Student: The target is an HNH nuclease domain-containing protein from Burkholderiales, possibly a single domain of it, and the binder is a 64-residue minibinder.

Target sequence: MPIVQHLIDAAKGKHPISAARSGHWPAVREQHLKLQPVCAVCGGKTKLQVHHIRPFHLHPDLELDPNNLITLCESGEGGVSCHLHFGHLGNFRSFNVDVVADSVEWRNKIQHRPQP

Starting binder: PSYYARLLVDMVRFILRKRIAQFEIDYRNYIEGKSDDIEELISQLKNIRKFRRYYLSLLKKYYP

Computed backbone of the complex, before any changes:
């Protein structure tokens, strides 16, 4: 798959993840949190991260695109990191291409789960 | 176990299944010559094994 390798090479050489982030990112991040101030999976309001749906190293052109952002918690209710699990499938080197659909599915399950 | 414990176990099982499914797709692409990144496949397998151990530890903790 040459597309994936091209993007990996570009990220390594031209857009280091931390150093290549746009100076506009903090404002874009804050605006997204105003629009979606809760975790998309669990509804939690603490330790929120703004996760790139398509990762920066594969899609640097989408870094600031509001449609490429989703709010996920690092440690929500019960200590579950939705960012790690749903954004990254348990490994920060991987990405979940279905994160939006999975977040909706699991948010619905959480809202409708019967209590003991 | 509590609803939080059951939810965590169910979520981790769901994530493990998705990681395995993604590996199967990437492995097929590698075998078919659509990818040449064997190091990524090896890394995925290692992470699947670690995540499975995590899943099994949650089962032991909450469903002894």
């Amino acid at each position: 798959m040459p597309i994936v390798q091209h993007l990996i090479d570009a990220a390594k050489g031209k857009h280091p993840i931390s150093a290549a982030r746009s100076g506009h990112w903090p404002a874009v991040r804050e605006q997204h949190l105003k629009l979606q101030p809760v975790c998309a999976v669990c509804g939690g309001k603490t330790k929120l991260q703004v996760h790139h749906i398509r990762p920066f190293h594969l899609h640097p052109d989408l870094e600031l695109d509001p449609n490429n952002l989703i709010t996920l918690c690092e440690s929500g209710e019960g200590g579950v990191s939705c960012h790690l699990h749903f954004g990254h499938l348990g490994n920060f080197r991987s990405f979940n291409v279905d994160v939006v659909a999975d977040s909706v599915e699991w948010r619905n399950k959480i809202q409708h789960r019967p209590q003991p | 176990p509590s609803y939080y414990a059951r939810l965590l176990v169910d979520m981790v099982r769901f994530i493990l299944r998705k990681r395995i499914a993604q590996f199967e797709i990437d492995y097929r692409n590698y075998i078919e010559g659509k990818s040449d990144d064997i190091e990524e496949l090896i890394s995925q397998l290692k992470n699947i094994r670690k995540f499975r151990r995590y899943y099994l530890s949650l089962l032991k903790k909450y469903y002894p």

What is the site like?

Tutor: It combines helical residues, including H85, F86, D102 and W106, with loops around G78 and L89. The binder's first helix makes most of the starting contacts, and its second lies near the target's H85, G90 and N91. All structures and binding outcomes here are computed, and only experiments could confirm them.

Student: After F to W at position 14 and R to L at position 19, how well does this binder bind?

Tutor: Probably about as well as before. Both sit on the first helix. Tryptophan meets the target's F86, D102 and W106, as phenylalanine does. Leucine gives up arginine's hydrogen bond to the target's L89 backbone but rests against L89 and G90. The binder shifts, and neither substitution is kept.

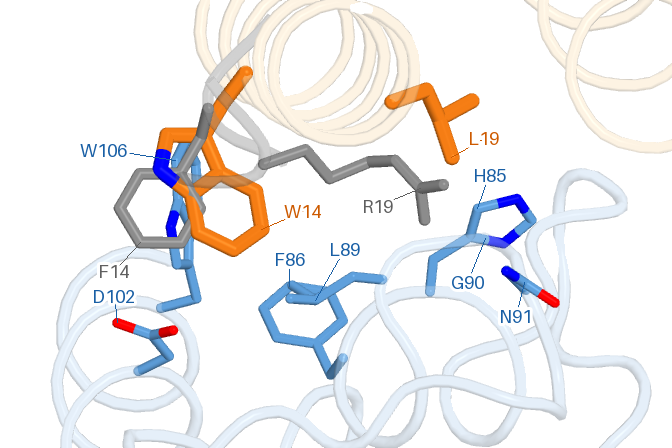
F to W at 14 and R to L at 19 near target F86, L89 and W106, with old side chains gray, new ones orange and target residues blue. Each close-up shows one of several predicted models, with close polar atoms joined by dashes; the description keeps to bonds found in a majority of the models.

Student: Is L to M at position 7 with I to Y at position 15 a gain, a loss or neutral?

Tutor: A predicted loss. On the first helix, L7 touches the target's W106 and I110, and I15 its H85 and L89. The variant cannot be placed reliably, so contacts cannot show which substitution is responsible.

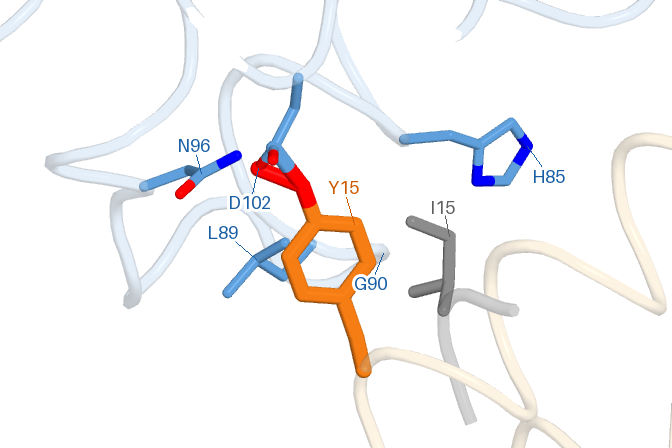
I to Y at 15, near target H85, L89 and D102.

Student: Does binding survive F to K at position 14 intact?

Tutor: No, it is predicted to weaken. No dependable bound arrangement emerges, but a flexible, charged lysine is plausibly a poor replacement for a ring lying against the target's aromatic F86 and W106.

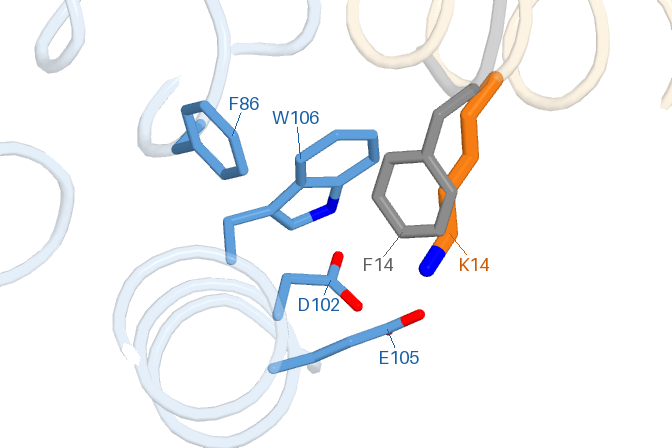
F to K at 14, near target F86, D102 and W106.

Student: With S to G at position 35 and F to A at position 51, should we expect improvement?

Tutor: No, expect no meaningful change. Position 35, in the binder's loop, has no lasting target contact either way. On the second helix, alanine loses the ring's contact with the target's H85 and G90, which seems dispensable here.

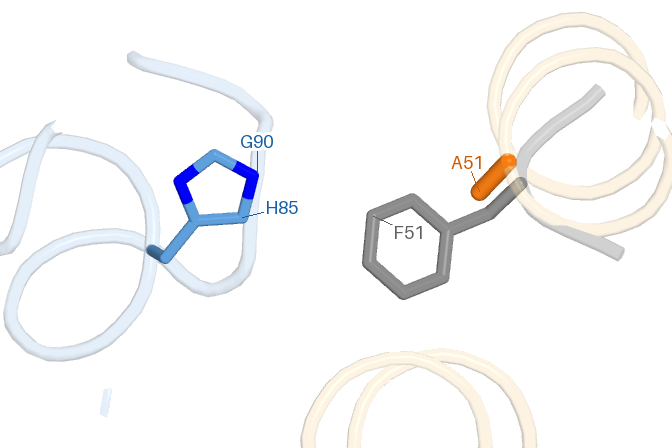
F to A at 51, near target H85 and G90.

Student: How's binding affected by E to F at position 40?

Tutor: Positively, and by a large predicted margin. Glutamate at this second-helix position has no steady partner, whereas phenylalanine lies against the target's R93, and aromatic rings often pair well with arginine. The binder also shifts: its D37 forms a salt bridge with R93, its Q22 meets target L89, and its Y54 hydrogen-bonds to the target's G78 backbone. The benefit may reflect this whole rearrangement. This becomes the best design so far.

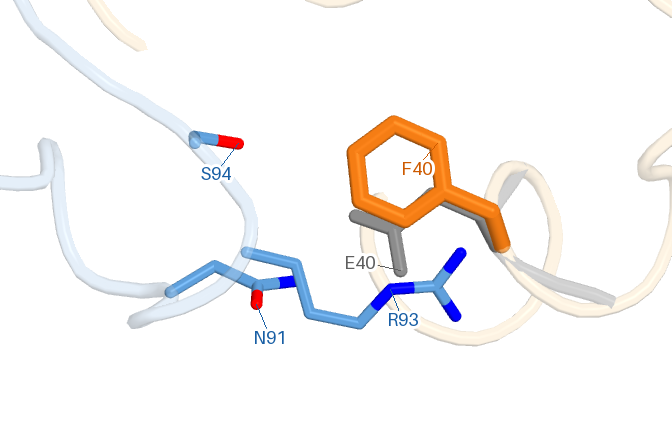
E to F at 40, near target N91, R93 and S94, with the old binder overlaid on the new pose.

Student: How well does that design bind after L to Y at position 7 and F to A at position 14?

Tutor: Probably far less well. Both original side chains touch the target's W106, and the variant has no trustworthy placement. Crowding at 7 or a gap at 14 could be the cause, but this round cannot separate them.

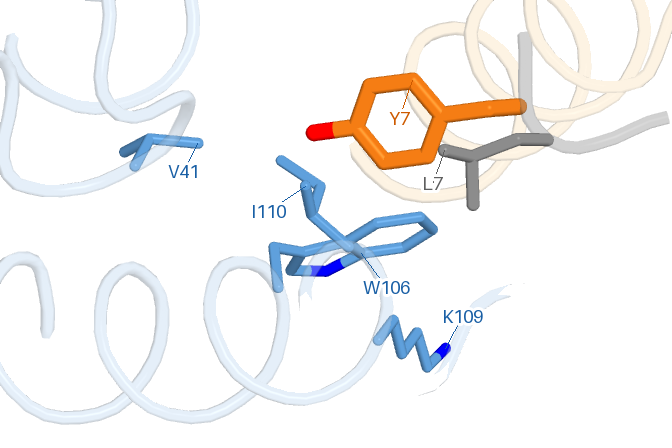
L to Y at 7, near target W106, K109 and I110.

Student: Would you label L to I at position 7 a gain, a loss or neutral?

Tutor: Neutral, by prediction. Isoleucine touches the target's K109 in place of W106 and I110, while the binder's K18 gains a hydrogen bond to target N96. A similarly sized hydrophobic residue seems acceptable, though leucine stays.

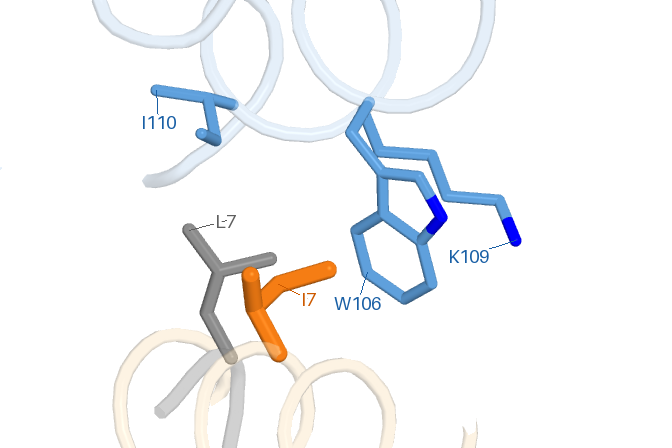
L to I at 7, beside target W106, K109 and I110.

Student: Does binding survive R to M at position 19 and Y to F at position 54?

Tutor: Yes, and it is predicted to improve greatly. Methionine stays against the target's L89, and phenylalanine, on the second helix, against its G78 and G79, although each gives up a hydrogen bond to the backbone. Elsewhere, the binder's F40 gains contact with target N91 and its F14 loses target F86. Less polar side chains may suit these loops, but neither substitution can take the credit alone. Both join F40 in the best design so far.

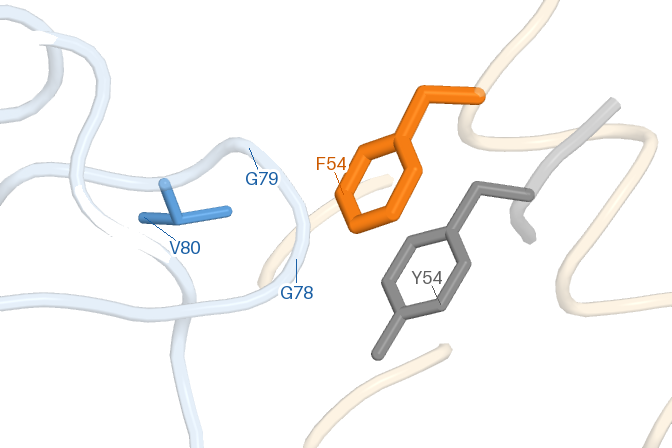
Y to F at 54, near target G78, G79 and V80.

Student: If we introduce M to V at position 19, should the binder improve?

Tutor: No, expect a decline. Valine still touches the target's L89, but being short and branched, it may cover that residue less well than flexible methionine. The binder's N47 also moves its hydrogen bond from target N91 to the G90 backbone.

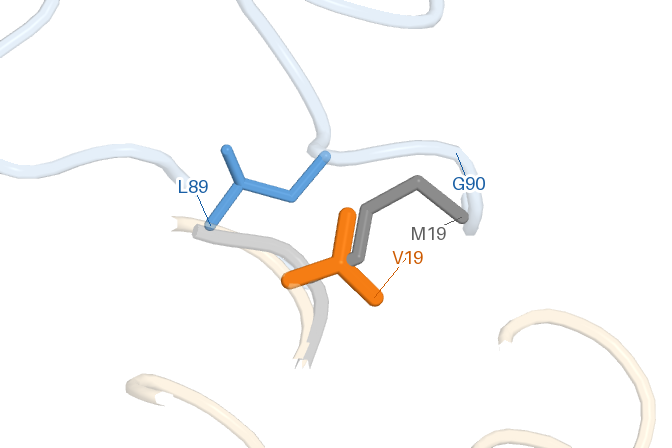
M to V at 19, near target L89 and G90.

Student: How's binding affected by M to Q at position 19 and F to E at position 40?

Tutor: Negatively, the prediction says. Glutamine hydrogen-bonds to the target's L89 backbone, and glutamate to its N91 and S94, adding a salt bridge with R93. Meanwhile the binder's S43 and N47 lose their hydrogen bonds to N91. The new polar contacts may not repay those losses and the cost of shedding water.

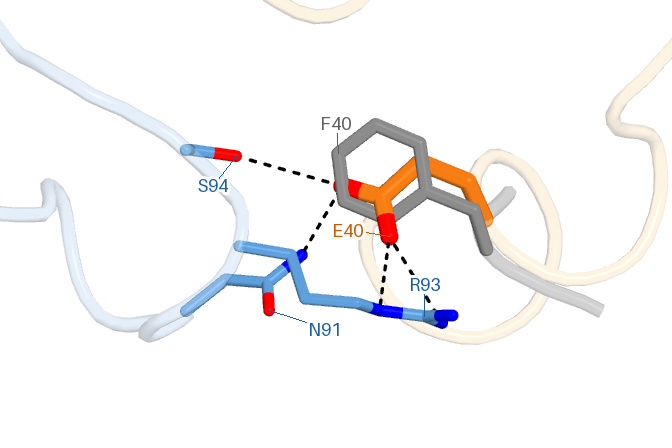
F to E at 40, near target N91, R93 and S94.

Student: After Y to W at position 4, how well does it bind?

Tutor: Probably about as well as before. Early in the first helix, tyrosine only grazes the target's I110 and H112. Tryptophan sits more fully against I110, while the binder's K18 loses contact with target L89. Tyrosine stays.

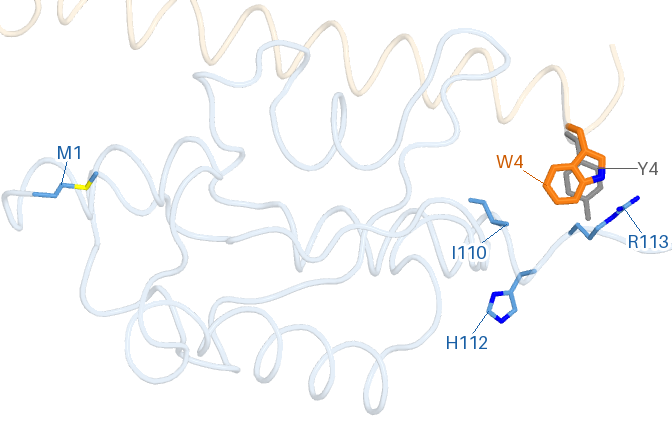
Y to W at 4, near target I110, H112 and R113.

Student: Gain, loss or neutral for Y to E at position 3 with F to L at position 40?

Tutor: Neutral, as modelled. On the first helix, glutamate loses tyrosine's hydrogen bond to the target's K109 backbone and its contact with H112. Leucine leaves target N91 but keeps R93, suggesting that position 40 can manage without a ring. Neither is carried forward.

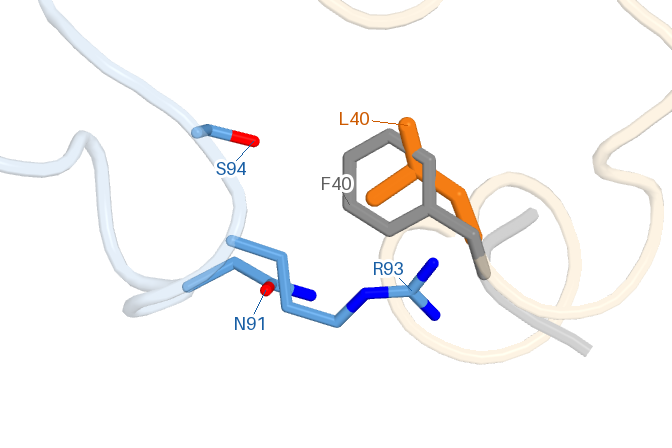
F to L at 40, beside target N91, R93 and S94.

Student: Does binding survive Y to F at position 4 and Q to M at position 44?

Tutor: Yes, it is expected to stay intact, with no real gain. Phenylalanine brushes the target's R113 instead of I110 and H112, and second-helix position 44 skims target N91 and S94 either way. Both positions look peripheral.

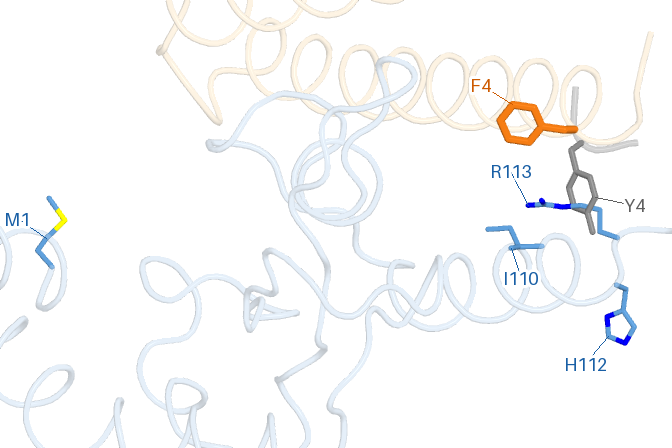
Y to F at 4, beside target I110, H112 and R113.

Student: Should we expect improvement from F to L at position 54?

Tutor: No, expect much the same binding. Leucine keeps contact with the target's G79 and lets go of G78, so covering both glycines appears unnecessary.

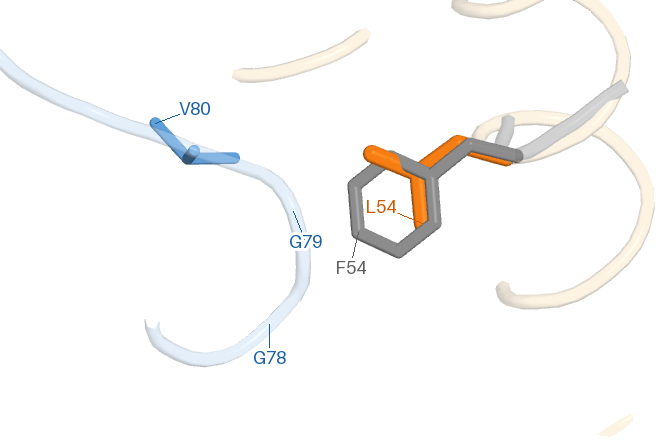
F to L at 54, near target G78, G79 and V80.

Student: How's binding affected by M to G at position 11 and F to S at position 51?

Tutor: Negatively, as computed. Methionine on the first helix lies against the target's F86 and W106, whereas glycine hardly reaches W106 and may loosen the helix. Serine loses the ring's contacts with target V80 and H85. The earlier tolerance of alanine at 51 points toward position 11, but that comes from a different design, so the blame is uncertain.

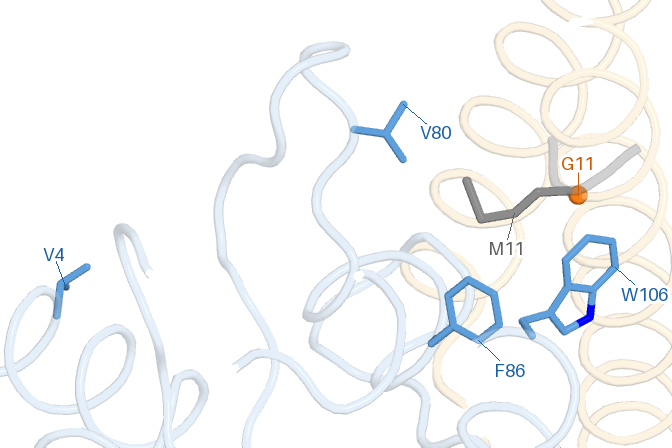
M to G at 11, near target V80, F86 and W106.

Student: After N to S at position 47 and F to Y at position 54, how well does it bind?

Tutor: Probably as well as the best design so far, which stays in place. On the second helix, serine hydrogen-bonds to the target's G90 backbone where asparagine bonds to N91. Tyrosine restores the bond to the target's G78 backbone, with no evident net benefit from the pair.

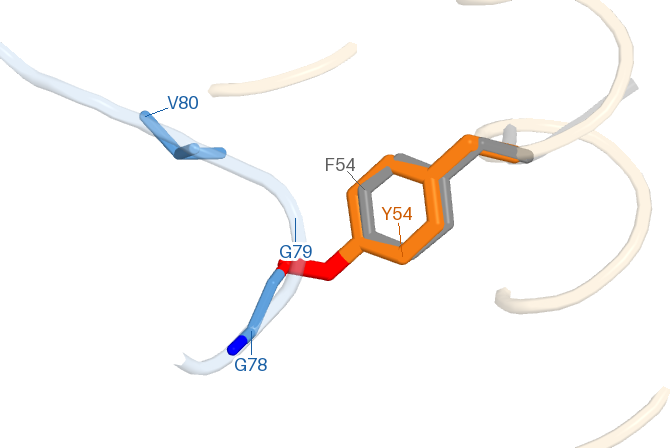
F to Y at 54, beside target G78, G79 and V80.

Student: How would you label I to Y at position 15 on its own?

Tutor: A predicted loss. Tyrosine keeps isoleucine's contacts with the target's H85 and F86, adds L89, and hydrogen-bonds to D102, so the contacts don't readily explain it. The binder's K18 stops resting against D102, hinting that the larger ring disturbs its neighbors.

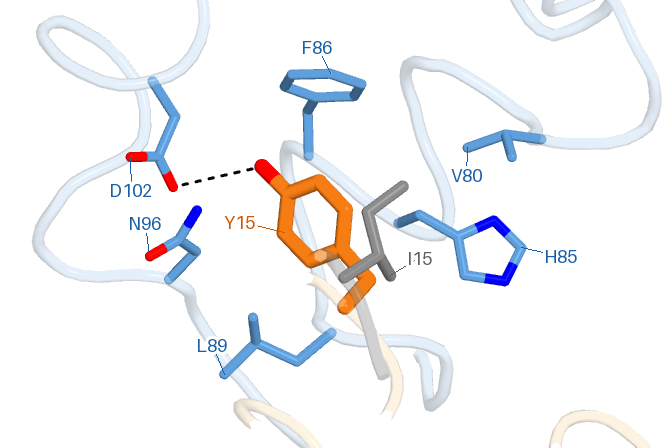
I to Y at 15, among target H85, F86, L89 and D102.

Student: Does binding survive Y to W at position 3 and K to M at position 18?

Tutor: Yes, predicted binding is about unchanged. Tryptophan trades the target's K109 and H112 for I110, R113 and P114. Methionine, on the first helix, keeps target L89 but loses lysine's salt bridges with D98 and D102. Either those bridges add little or other contacts compensate. Neither substitution is kept.

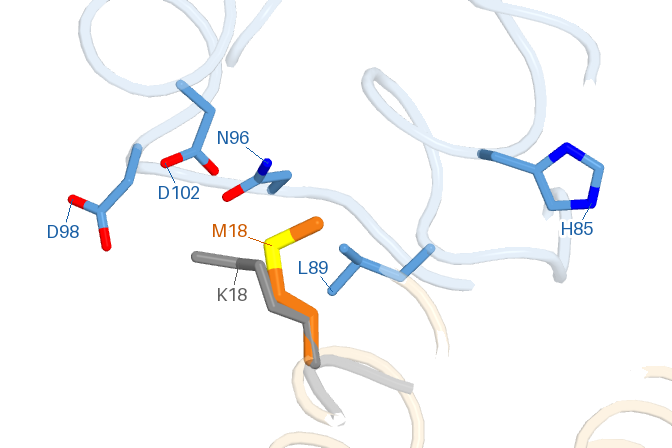
K to M at 18, near target L89, D98 and D102.

Student: If we introduce F to T at position 54, should the binder improve?

Tutor: No, expect no meaningful change. The small, polar threonine only skims the target's G78 and G79, suggesting that the ring's closer contact there contributes little.

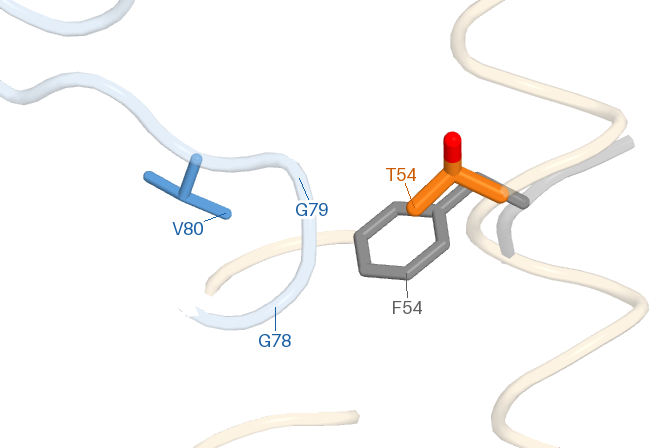
F to T at 54, near target G78, G79 and V80.

Student: Which design comes out best overall?

Tutor: The one with E to F at position 40, R to M at position 19 and Y to F at position 54. It is predicted to bind far better than the start, with a confidently modelled interface.

Its sequence: PSYYARLLVDMVRFILRKMIAQFEIDYRNYIEGKSDDIEFLISQLKNIRKFRRFYLSLLKKYYP

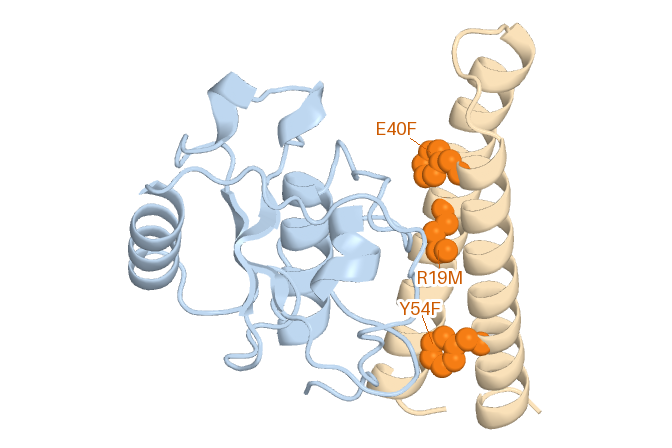
The final complex, with the target pale blue, the binder pale orange and side chains that differ from the start as orange spheres.

Student: So what does this target want from a binder?

Tutor: The predictions favor a hydrophobic face on the first helix, with L7, M11, F14 and I15 covering the target's H85, F86, W106 and I110. Position 7 accepts leucine or isoleucine, 14 appears to want an aromatic ring, and 15 does better with isoleucine than tyrosine.

They also favor methionine at 19 against the target's L89, and phenylalanine at 40 against its R93, alongside a salt bridge from the binder's D37. Leucine seems acceptable at 40 too. Position 54 takes varied side chains, which suggests that 19 matters more in their shared gain. Positions 3, 4 and 44 also look permissive.

The predictions argue against lysine at 14, tyrosine at 15 and valine at 19. As pairs, they disfavor tyrosine at 7 with alanine at 14, glycine at 11 with serine at 51, and glutamine at 19 with glutamate at 40. At this site they generally favor well-fitted nonpolar side chains over added hydrogen bonds.